Swaps in an antibody Fv against a cellobiose PTS IIB component

The target is the cellobiose-specific IIB component of the PTS system, from the Terrabacteria group.

Target sequence: MKLLLACAAGMSTSILVKKINDAALDEGIEIAVQAVPVTEALEIGNAWDVVLLGPQVAFKLKQFQETLNVPVAVIPSMDYARGDGEAVLEFAHEMYNDSK

Starting Fv, with heavy (H:) and light (L:) chains each numbered sequentially: VH: EVKLEESGGGLVQPGGSLKLSCAASGFTIDAYWMSWVRQTPDKRLELVAATLPNTDFTYYPDSVKGRFTISRDRAKNTLYLQMSSLKSEDTAMYYCTRDDDDLYVPFAYWGQGTLVTVSA VL: DIVMTQSQKFMSTSVGDRVTVTCKASQNIFNFVAWYQQKPGQSPKGLIYSASKRYSGVPDRFIGSGSGTDFTLTISNVQSGDLAEYFCQQDLALPLTFGAGTKLELK

Co-folded model of the target and the binder:
Amino acid sequence: MKLLLACAAGMSTSILVKKINDAALDEGIEIAVQAVPVTEALEIGNAWDVVLLGPQVAFKLKQFQETLNVPVAVIPSMDYARGDGEAVLEFAHEMYNDSK
Amino acid sequence: EVKLEESGGGLVQPGGSLKLSCAASGFTIDAYWMSWVRQTPDKRLELVAATLPNTDFTYYPDSVKGRFTISRDRAKNTLYLQMSSLKSEDTAMYYCTRDDDDLYVPFAYWGQGTLVTVSA
Amino acid sequence: DIVMTQSQKFMSTSVGDRVTVTCKASQNIFNFVAWYQQKPGQSPKGLIYSASKRYSGVPDRFIGSGSGTDFTLTISNVQSGDLAEYFCQQDLALPLTFGAGTKLELK
Repeated sequence: MKLLLACAAGMSTSILVKKINDAALDEGIEIAVQAVPVTEALEIGNAWDVVLLGPQVAFKLKQFQETLNVPVAVIPSMDYARGDGEAVLEFAHEMYNDSK
Repeated sequence: EVKLEESGGGLVQPGGSLKLSCAASGFTIDAYWMSWVRQTPDKRLELVAATLPNTDFTYYPDSVKGRFTISRDRAKNTLYLQMSSLKSEDTAMYYCTRDDDDLYVPFAYWGQGTLVTVSA
Repeated sequence: DIVMTQSQKFMSTSVGDRVTVTCKASQNIFNFVAWYQQKPGQSPKGLIYSASKRYSGVPDRFIGSGSGTDFTLTISNVQSGDLAEYFCQQDLALPLTFGAGTKLELK
């Protein structure tokens, strides 16, 4: 599964990316995870399996869903705030499986 | 034609509560990013609550978090702002806003506003 | 929070003039800037989005420009109906924040 996170410019999702990778390793799930600014995410998002928006850019959800051909959702605010890599991974994996 | 009509403002004492309403017509409120923006007497604009369609996502700045609650009533096609523990700094004109789904701008449509005055 | 600074609170002009309202962001916001017009007794009205694109029905004399941190709204051939307050606003990240406004007045 290829998971793209879209964030506001240059901020704080690197810890979450690491925790998602750690959770995937612990569960034996093969994953590619990257976090990029919203402008780049709109450009490259169709090359990914799932796109998740950080809560700070949640208001862009409709634009992403209409521009991209892959599943898009907002990371639940509590999972983002806690840096809960397992919860975010499960959320993304469910979206991926539902899209097939 | 998109139309937003706010009501429920008034004079209230500090510590009091008010519930603002935004009656929407020309669209279904469930489909849009909607928000409350206030303008204080010095003309400063501040987003105080917002909600996404079809999710449980809500946003509040720290200045109002825990005191203000945004909600939708789908049957009445109405957006609400429940305000509690009101302070003098909450005195403002409160605007209901909706995004534009073609331009992807968050504050495309504005109501006329409803005035909230918090004074002892 | 991203701070939007409009350094001029008031600007004086005459009908037919060209005036430029400035706005500075506290960090790079790319082109994620909107401009609003507010006439006395009215709600704000969108003029410009994405730094330079006009809303439908906005006259060509309203010209938005800039990227990164420095943005301008230029009004050419000022009309009496343009005498209003102008606000910039960033839509890169929540909280979505506004400048303090610039009031355009007749000389």

Every structure and outcome here comes from computation, and none has been measured in an experiment.

H:Y104 rests against target Q63 and hydrogen-bonds to target E66. Does H:Y104->F sacrifice binding strength? Yes, predicted strength falls. Phenylalanine still touches both residues but lacks the hydroxyl, so the missing hydrogen bond is the likely cost.

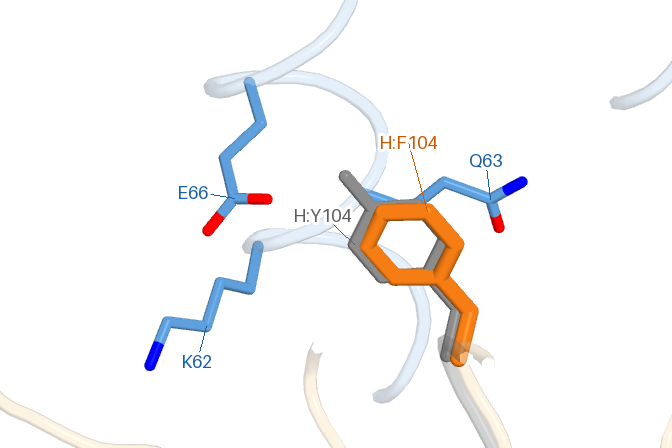
H:Y104->F beside target K62, Q63 and E66, with the old side chain gray, the new one orange and target residues blue. Throughout, dashed lines are the polar contacts of just the one model drawn; the text follows the consensus of the predictions, so the two can differ.

H:W33 and L:D91 touch target F59, L:D91 also bonds through its backbone to target K60, H:F57 covers target P55, A58 and V74, and L:L92 only grazes the surface. Is H:W33->V + H:F57->L + L:D91->F + L:L92->W worth pursuing? No, it is predicted to bind far worse. No reliable pose emerges, and no single swap can be blamed.

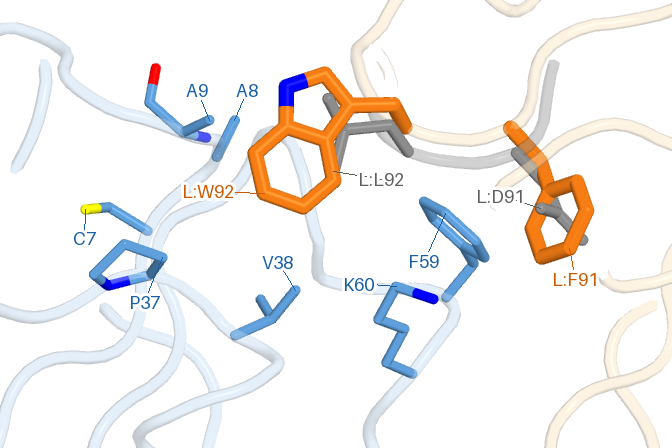
L:L92->W and L:D91->F laid onto the earlier pose, with target C7, A8, A9, P37, V38, F59 and K60.

L:L94 lies against target Q56 and F59 and shares a backbone hydrogen bond with that glutamine. Does L:L94->W make a better binder? No, a far worse one is predicted. The Fv cannot be placed with confidence, perhaps because the bulky indole does not fit where the two backbones meet.

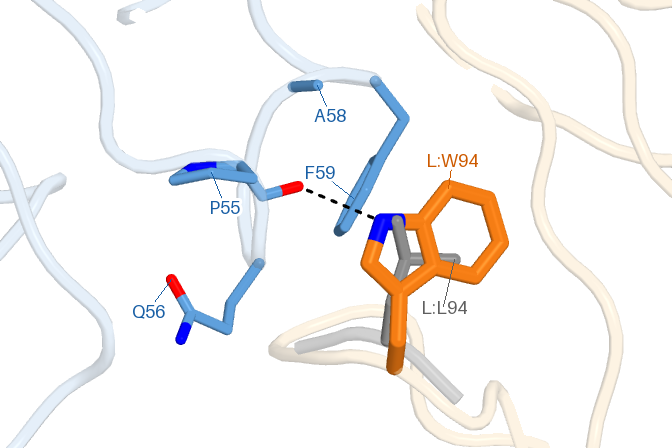
L:L94->W with target P55, Q56, A58 and F59.

H:L52 contacts target A58 and L61, and H:T55 brushes the latter. How would you describe the impact of H:L52->F + H:T55->V on binding? Strongly negative, by prediction. The pose becomes uncertain. The larger ring may crowd the target, though this trial cannot separate that from the loss of threonine's hydroxyl.

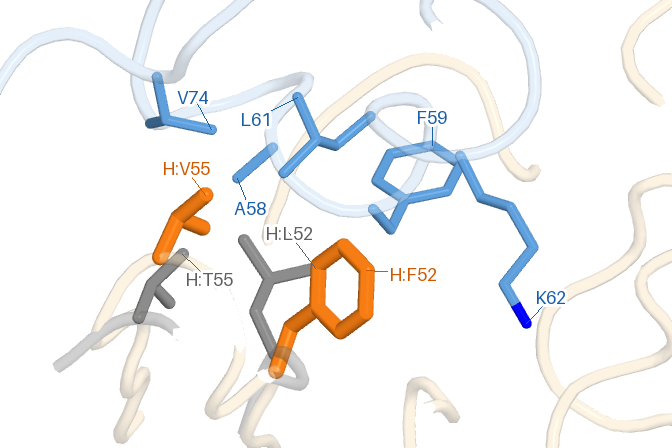
H:L52->F and H:T55->V laid onto the earlier pose, with target A58, F59, L61, K62 and V74.

The backbone of H:A31 hydrogen-bonds to target K62, while H:Y104 holds target Q63 and E66. Does H:A31->Q + H:Y104->K make the association less stable? Yes, the modelled association is far less stable, with no dependable pose. Lysine could in principle pair with the glutamate, but nothing suggests that it makes up for the ring.

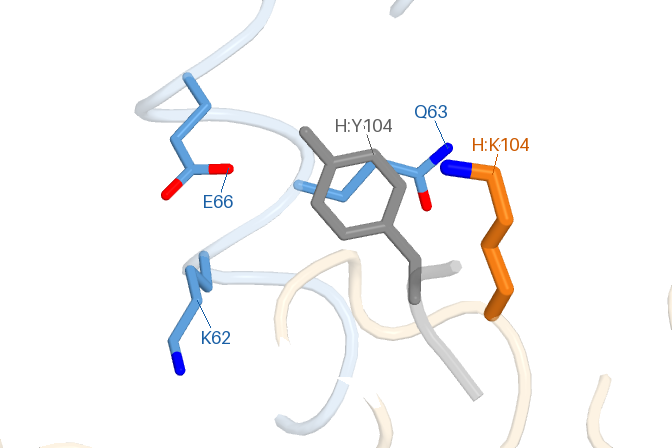
H:Y104->K laid onto the earlier pose, with target K62, Q63 and E66.

Suppose H:Y104->H replaces the tyrosine that meets target Q63 and E66. What happens to binding? It is expected to weaken sharply, and no clear pose remains. Histidine is aromatic and can hydrogen-bond, but it is probably too short and polar to reproduce both of tyrosine's contacts.

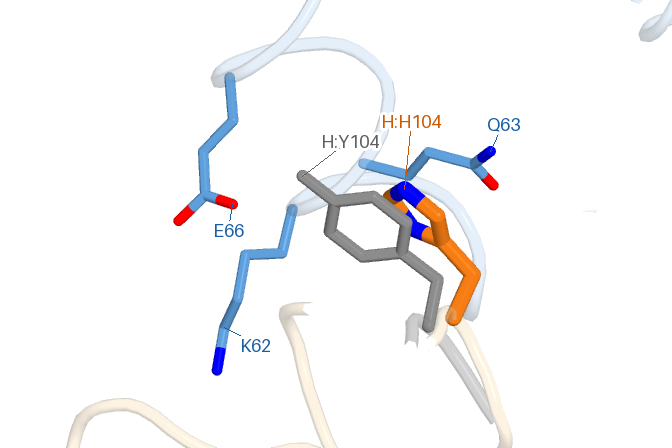
H:Y104->H laid onto the earlier pose, with target K62, Q63 and E66.

L:L96 leans on target F59, and H:Y104 engages target Q63 and E66. Does H:Y104->E + L:L96->V sacrifice binding strength? Yes, much of the predicted strength goes, and the placement is unreliable. Glutamate may repel target E66 and valine may fall short of target F59, but the two effects are not separated.

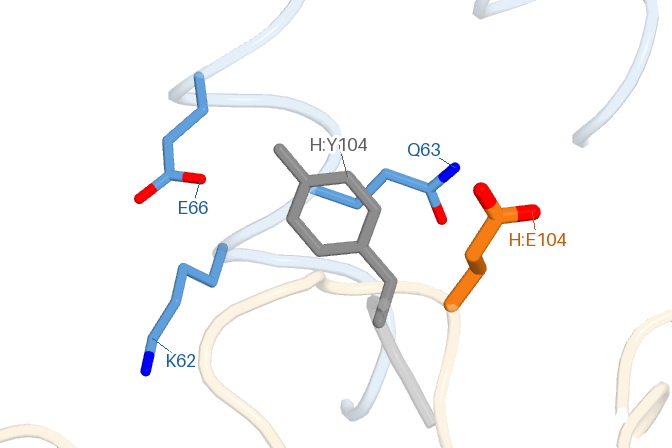
H:Y104->E laid onto the earlier pose, with target K62, Q63 and E66.

H:F57 spans a nonpolar patch formed by target P55, A58 and V74. Is H:F57->V worth pursuing in this design? No, it is predicted to bind worse. The Fv adopts a different pose, in which valine only skims target Q56 and A81. In this setting the ring seems to help position the binder.

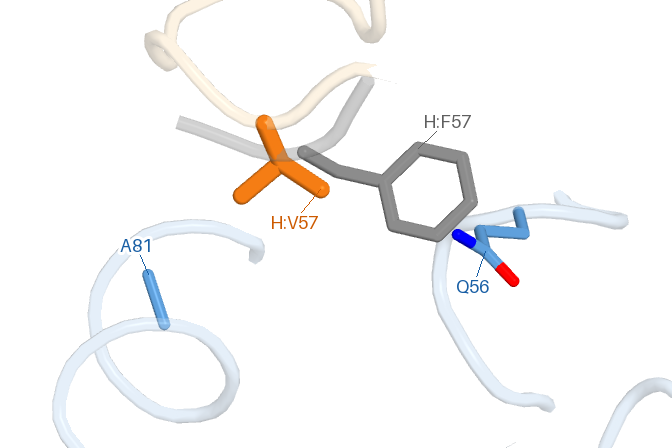
H:F57->V with target Q56 and A81, the old binder laid onto the new pose.

H:Y104 reaches target Q63 and E66, and the L:D91 backbone bonds to target K60 while the residue touches target F59. Does H:Y104->G + L:D91->E make a better binder? No, the prediction is far worse and yields no trustworthy pose. Removing the whole tyrosine side chain is a plausible cause, although the longer acid may contribute.

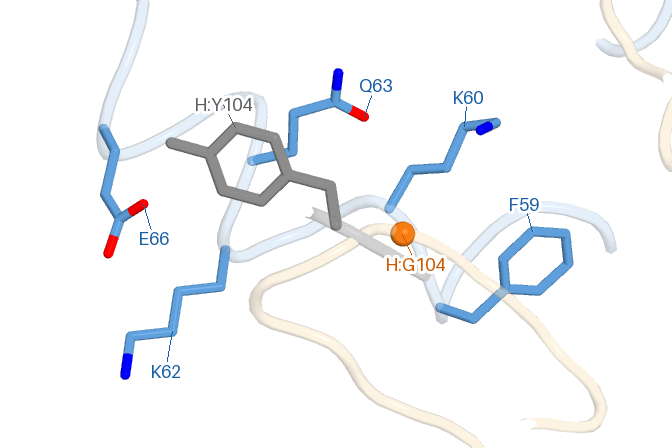
H:Y104->G with target F59, K60, K62, Q63 and E66.

How would you describe the impact of H:Y104->L, which replaces the ring facing target Q63 and E66? Strongly negative for predicted binding. No convincing complex forms. Leucine has neither a flat ring nor a hydroxyl, which suggests that hydrophobicity alone is not enough here.

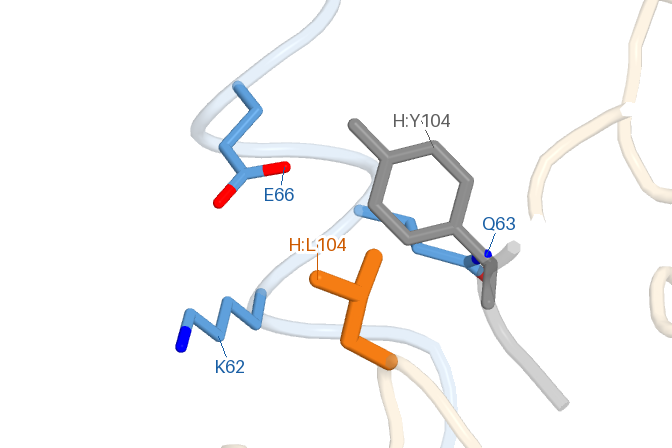
H:Y104->L with target K62, Q63 and E66.

L:F30, in the first light-chain binding loop, sits against target A9. Does L:F30->G make the association less stable? No, it is predicted to become more stable, and this variant becomes the running best. Glycine makes no lasting contact, and packing is also lost between H:D101 and target K62 and between L:F32 and target T39. The contacts do not explain the gain.

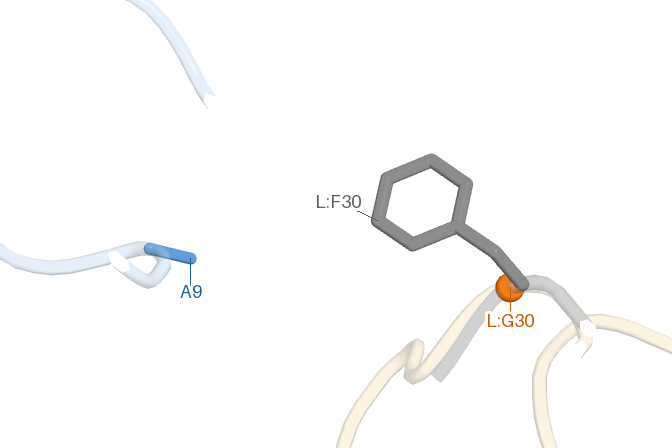
L:F30->G with target A9.

L:A93, in the third light-chain loop, lightly brushes target A8, Q56 and F59. Suppose L:A93->I is introduced: what happens to binding? It is expected to weaken greatly. Isoleucine settles against target A8, and the H:D101 and L:F32 packing lost in the previous trial returns, but H:F57 leaves target V74. The extra bulk may shift the Fv, though these contacts hardly account for so large a drop.

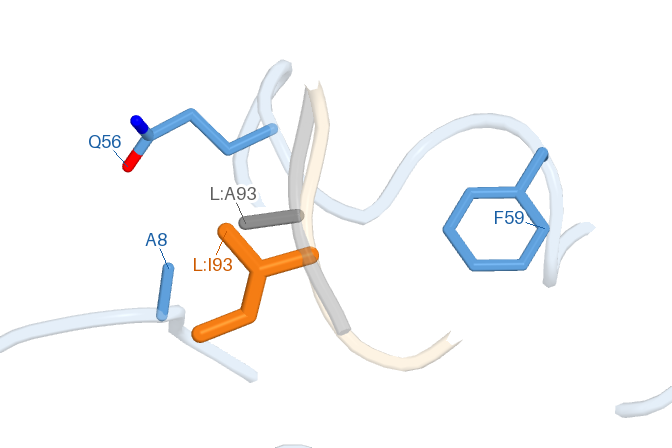
L:A93->I with target A8, Q56 and F59.

In the running best, H:W33 touches target F59, H:D101 forms a salt bridge with target K62, L:F32 lies on target K60, and L:A93 grazes target A8, Q56 and F59. Does H:W33->F + H:D101->G + L:F32->D + L:A93->I sacrifice binding strength? No, predicted strength improves, and all four swaps join the running best.

H:F33 keeps the contact with target F59, L:D32 forms a salt bridge with target K60, L:I93 meets target A8, and L:L92 closes on target V38. H:G101 only skims target K62 and E66, and H:F57 loses target V74. Pairing an acid with the lysine is an appealing explanation, but it is not tested alone. Since the same isoleucine hurts by itself, its effect appears to depend on the accompanying swaps.

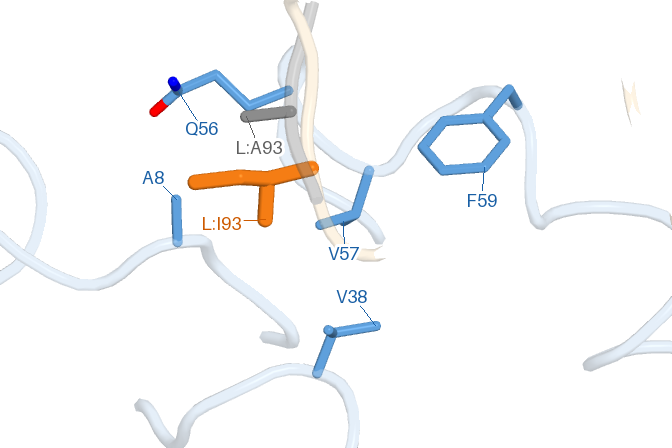
L:A93->I with target A8, V38, Q56, V57 and F59.

In the second heavy-chain loop, H:L52 touches target A58 and L61, and H:F57 touches target P55 and A58. Is H:L52->V + H:F57->V worth pursuing? Yes, it is predicted to bind better, and it becomes the running best.

H:V52 contacts target A58 and F59, while H:V57 retains target P55 and A58. H:T55 now reaches target V74, H:D56 hydrogen-bonds to the backbone of target S77, and the H:G101 backbone bonds to target K62. Smaller side chains probably let the loop settle closer. H:F57->V fares worse alone in the starting design, so it may need H:V52 or the swaps adopted since.

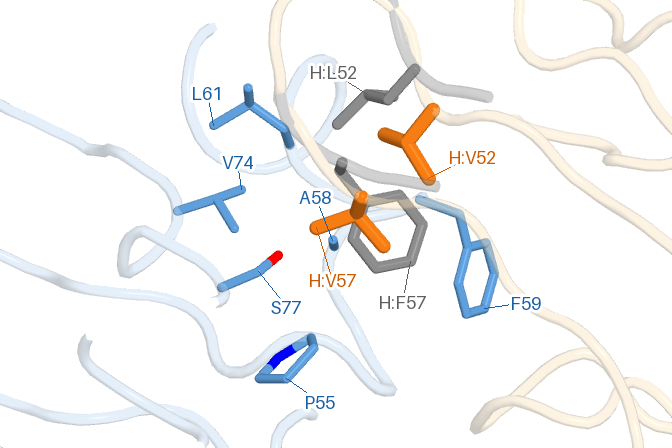
H:F57->V and H:L52->V with target P55, A58, F59, L61, V74 and S77.

H:D30, in the first heavy-chain loop, has no consistent contact with the target. Does H:D30->S make a better binder? No, it is predicted to be about the same, and the running best keeps its aspartate. Serine also stays clear of the target, which probably explains the indifference.

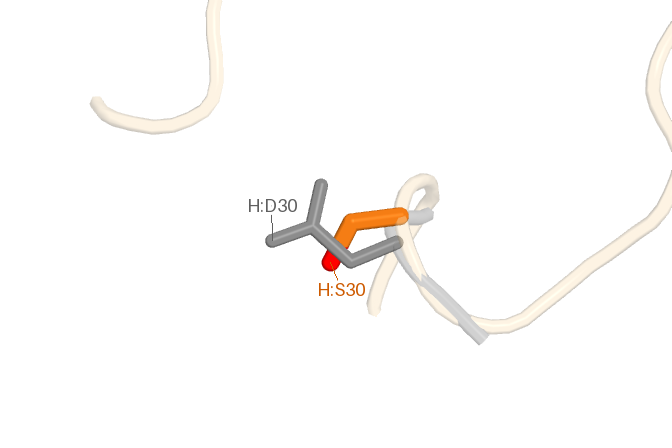
H:D30->S, with no target residue near enough to draw.

H:V57 rests on target P55 and A58. How would you describe the impact of H:V57->W on binding? Negative, according to the prediction. Tryptophan touches the same pair, but H:G101 loses its bond to target K62, and L:I93 loses a contact with target V57. The large ring may prop the Fv away from its close fit.

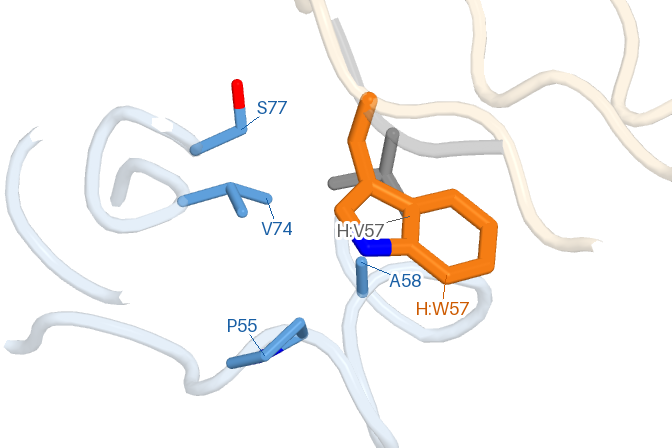
H:V57->W with target P55, A58, V74 and S77.

H:V52 touches target A58 and F59, H:Y104 holds target Q63 and E66, the L:D91 backbone bonds to target K60, and L:L92 meets target V38. Does H:V52->D + H:Y104->G + L:D91->E + L:L92->G make the association less stable? Yes, computed stability drops steeply, leaving no credible pose. Stripping two packing side chains and putting a charge on a nonpolar patch could each contribute.

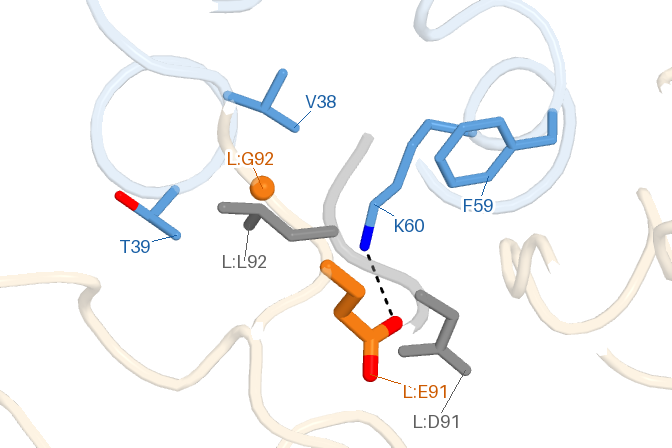
L:L92->G and L:D91->E with target V38, T39, F59 and K60.

L:I93 nestles against target A8 and V57, while H:V52, H:Y104 and L:D91 make the contacts just described. Suppose H:V52->L + H:Y104->Q + L:D91->Q + L:I93->Y is introduced: what happens to binding? It is predicted to weaken severely, and the pose is unresolved. Losing the heavy-chain tyrosine and enlarging two snug residues are possible causes, none of them isolated.

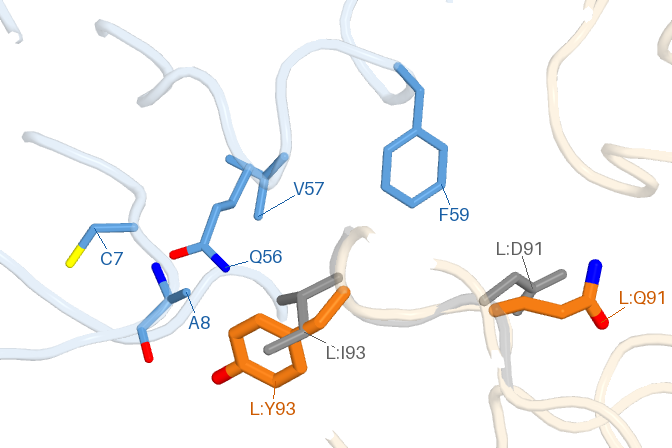
L:I93->Y and L:D91->Q laid onto the earlier pose, with target C7, A8, Q56, V57 and F59.

Which design comes out best overall? It carries H:W33->F + H:L52->V + H:F57->V + H:D101->G + L:F30->G + L:F32->D + L:A93->I. Its interface is confidently modelled, and it is predicted to bind far better than the start.

Its sequence is: VH: EVKLEESGGGLVQPGGSLKLSCAASGFTIDAYFMSWVRQTPDKRLELVAATVPNTDVTYYPDSVKGRFTISRDRAKNTLYLQMSSLKSEDTAMYYCTRDDGDLYVPFAYWGQGTLVTVSA VL: DIVMTQSQKFMSTSVGDRVTVTCKASQNIGNDVAWYQQKPGQSPKGLIYSASKRYSGVPDRFIGSGSGTDFTLTISNVQSGDLAEYFCQQDLILPLTFGAGTKLELK

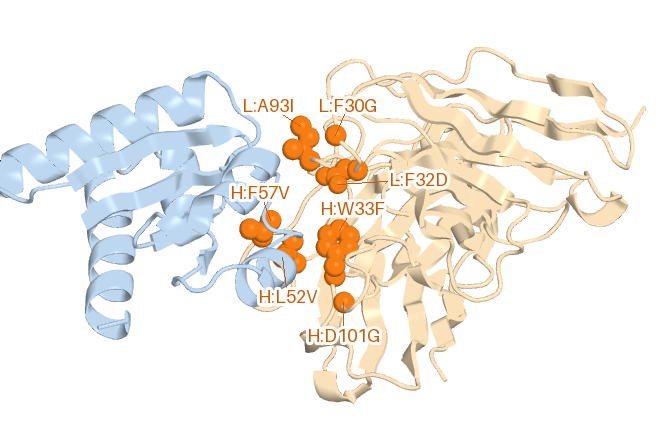
The whole final complex, with the target pale blue, the binder pale orange and side chains that differ from the start as orange spheres.

What does this target want from a binder? The predictions favor nonpolar side chains around target F59, supplied by H:F33, H:V52, L:L94 and L:L96. Aliphatic residues extend that cover, with H:V57 on target P55 and A58, L:L92 on target V38, and L:I93 on target A8 and V57. Polar contacts complete the site: an acid at L:32 pairs with target K60, H:D56 bonds to target S77, and the backbones of L:D91, L:L94 and H:G101 bond to target Q56's neighborhood, at target K60, Q56 and K62 respectively. At H:104 the predictions favor tyrosine, whose ring and hydroxyl suit target Q63 and E66, and every variant without it fares worse.

They argue against tryptophan at L:94 or H:57, and show no need for a side chain at L:30. H:V57 and L:I93 are favored only in combination with other swaps, so neither should be transplanted alone.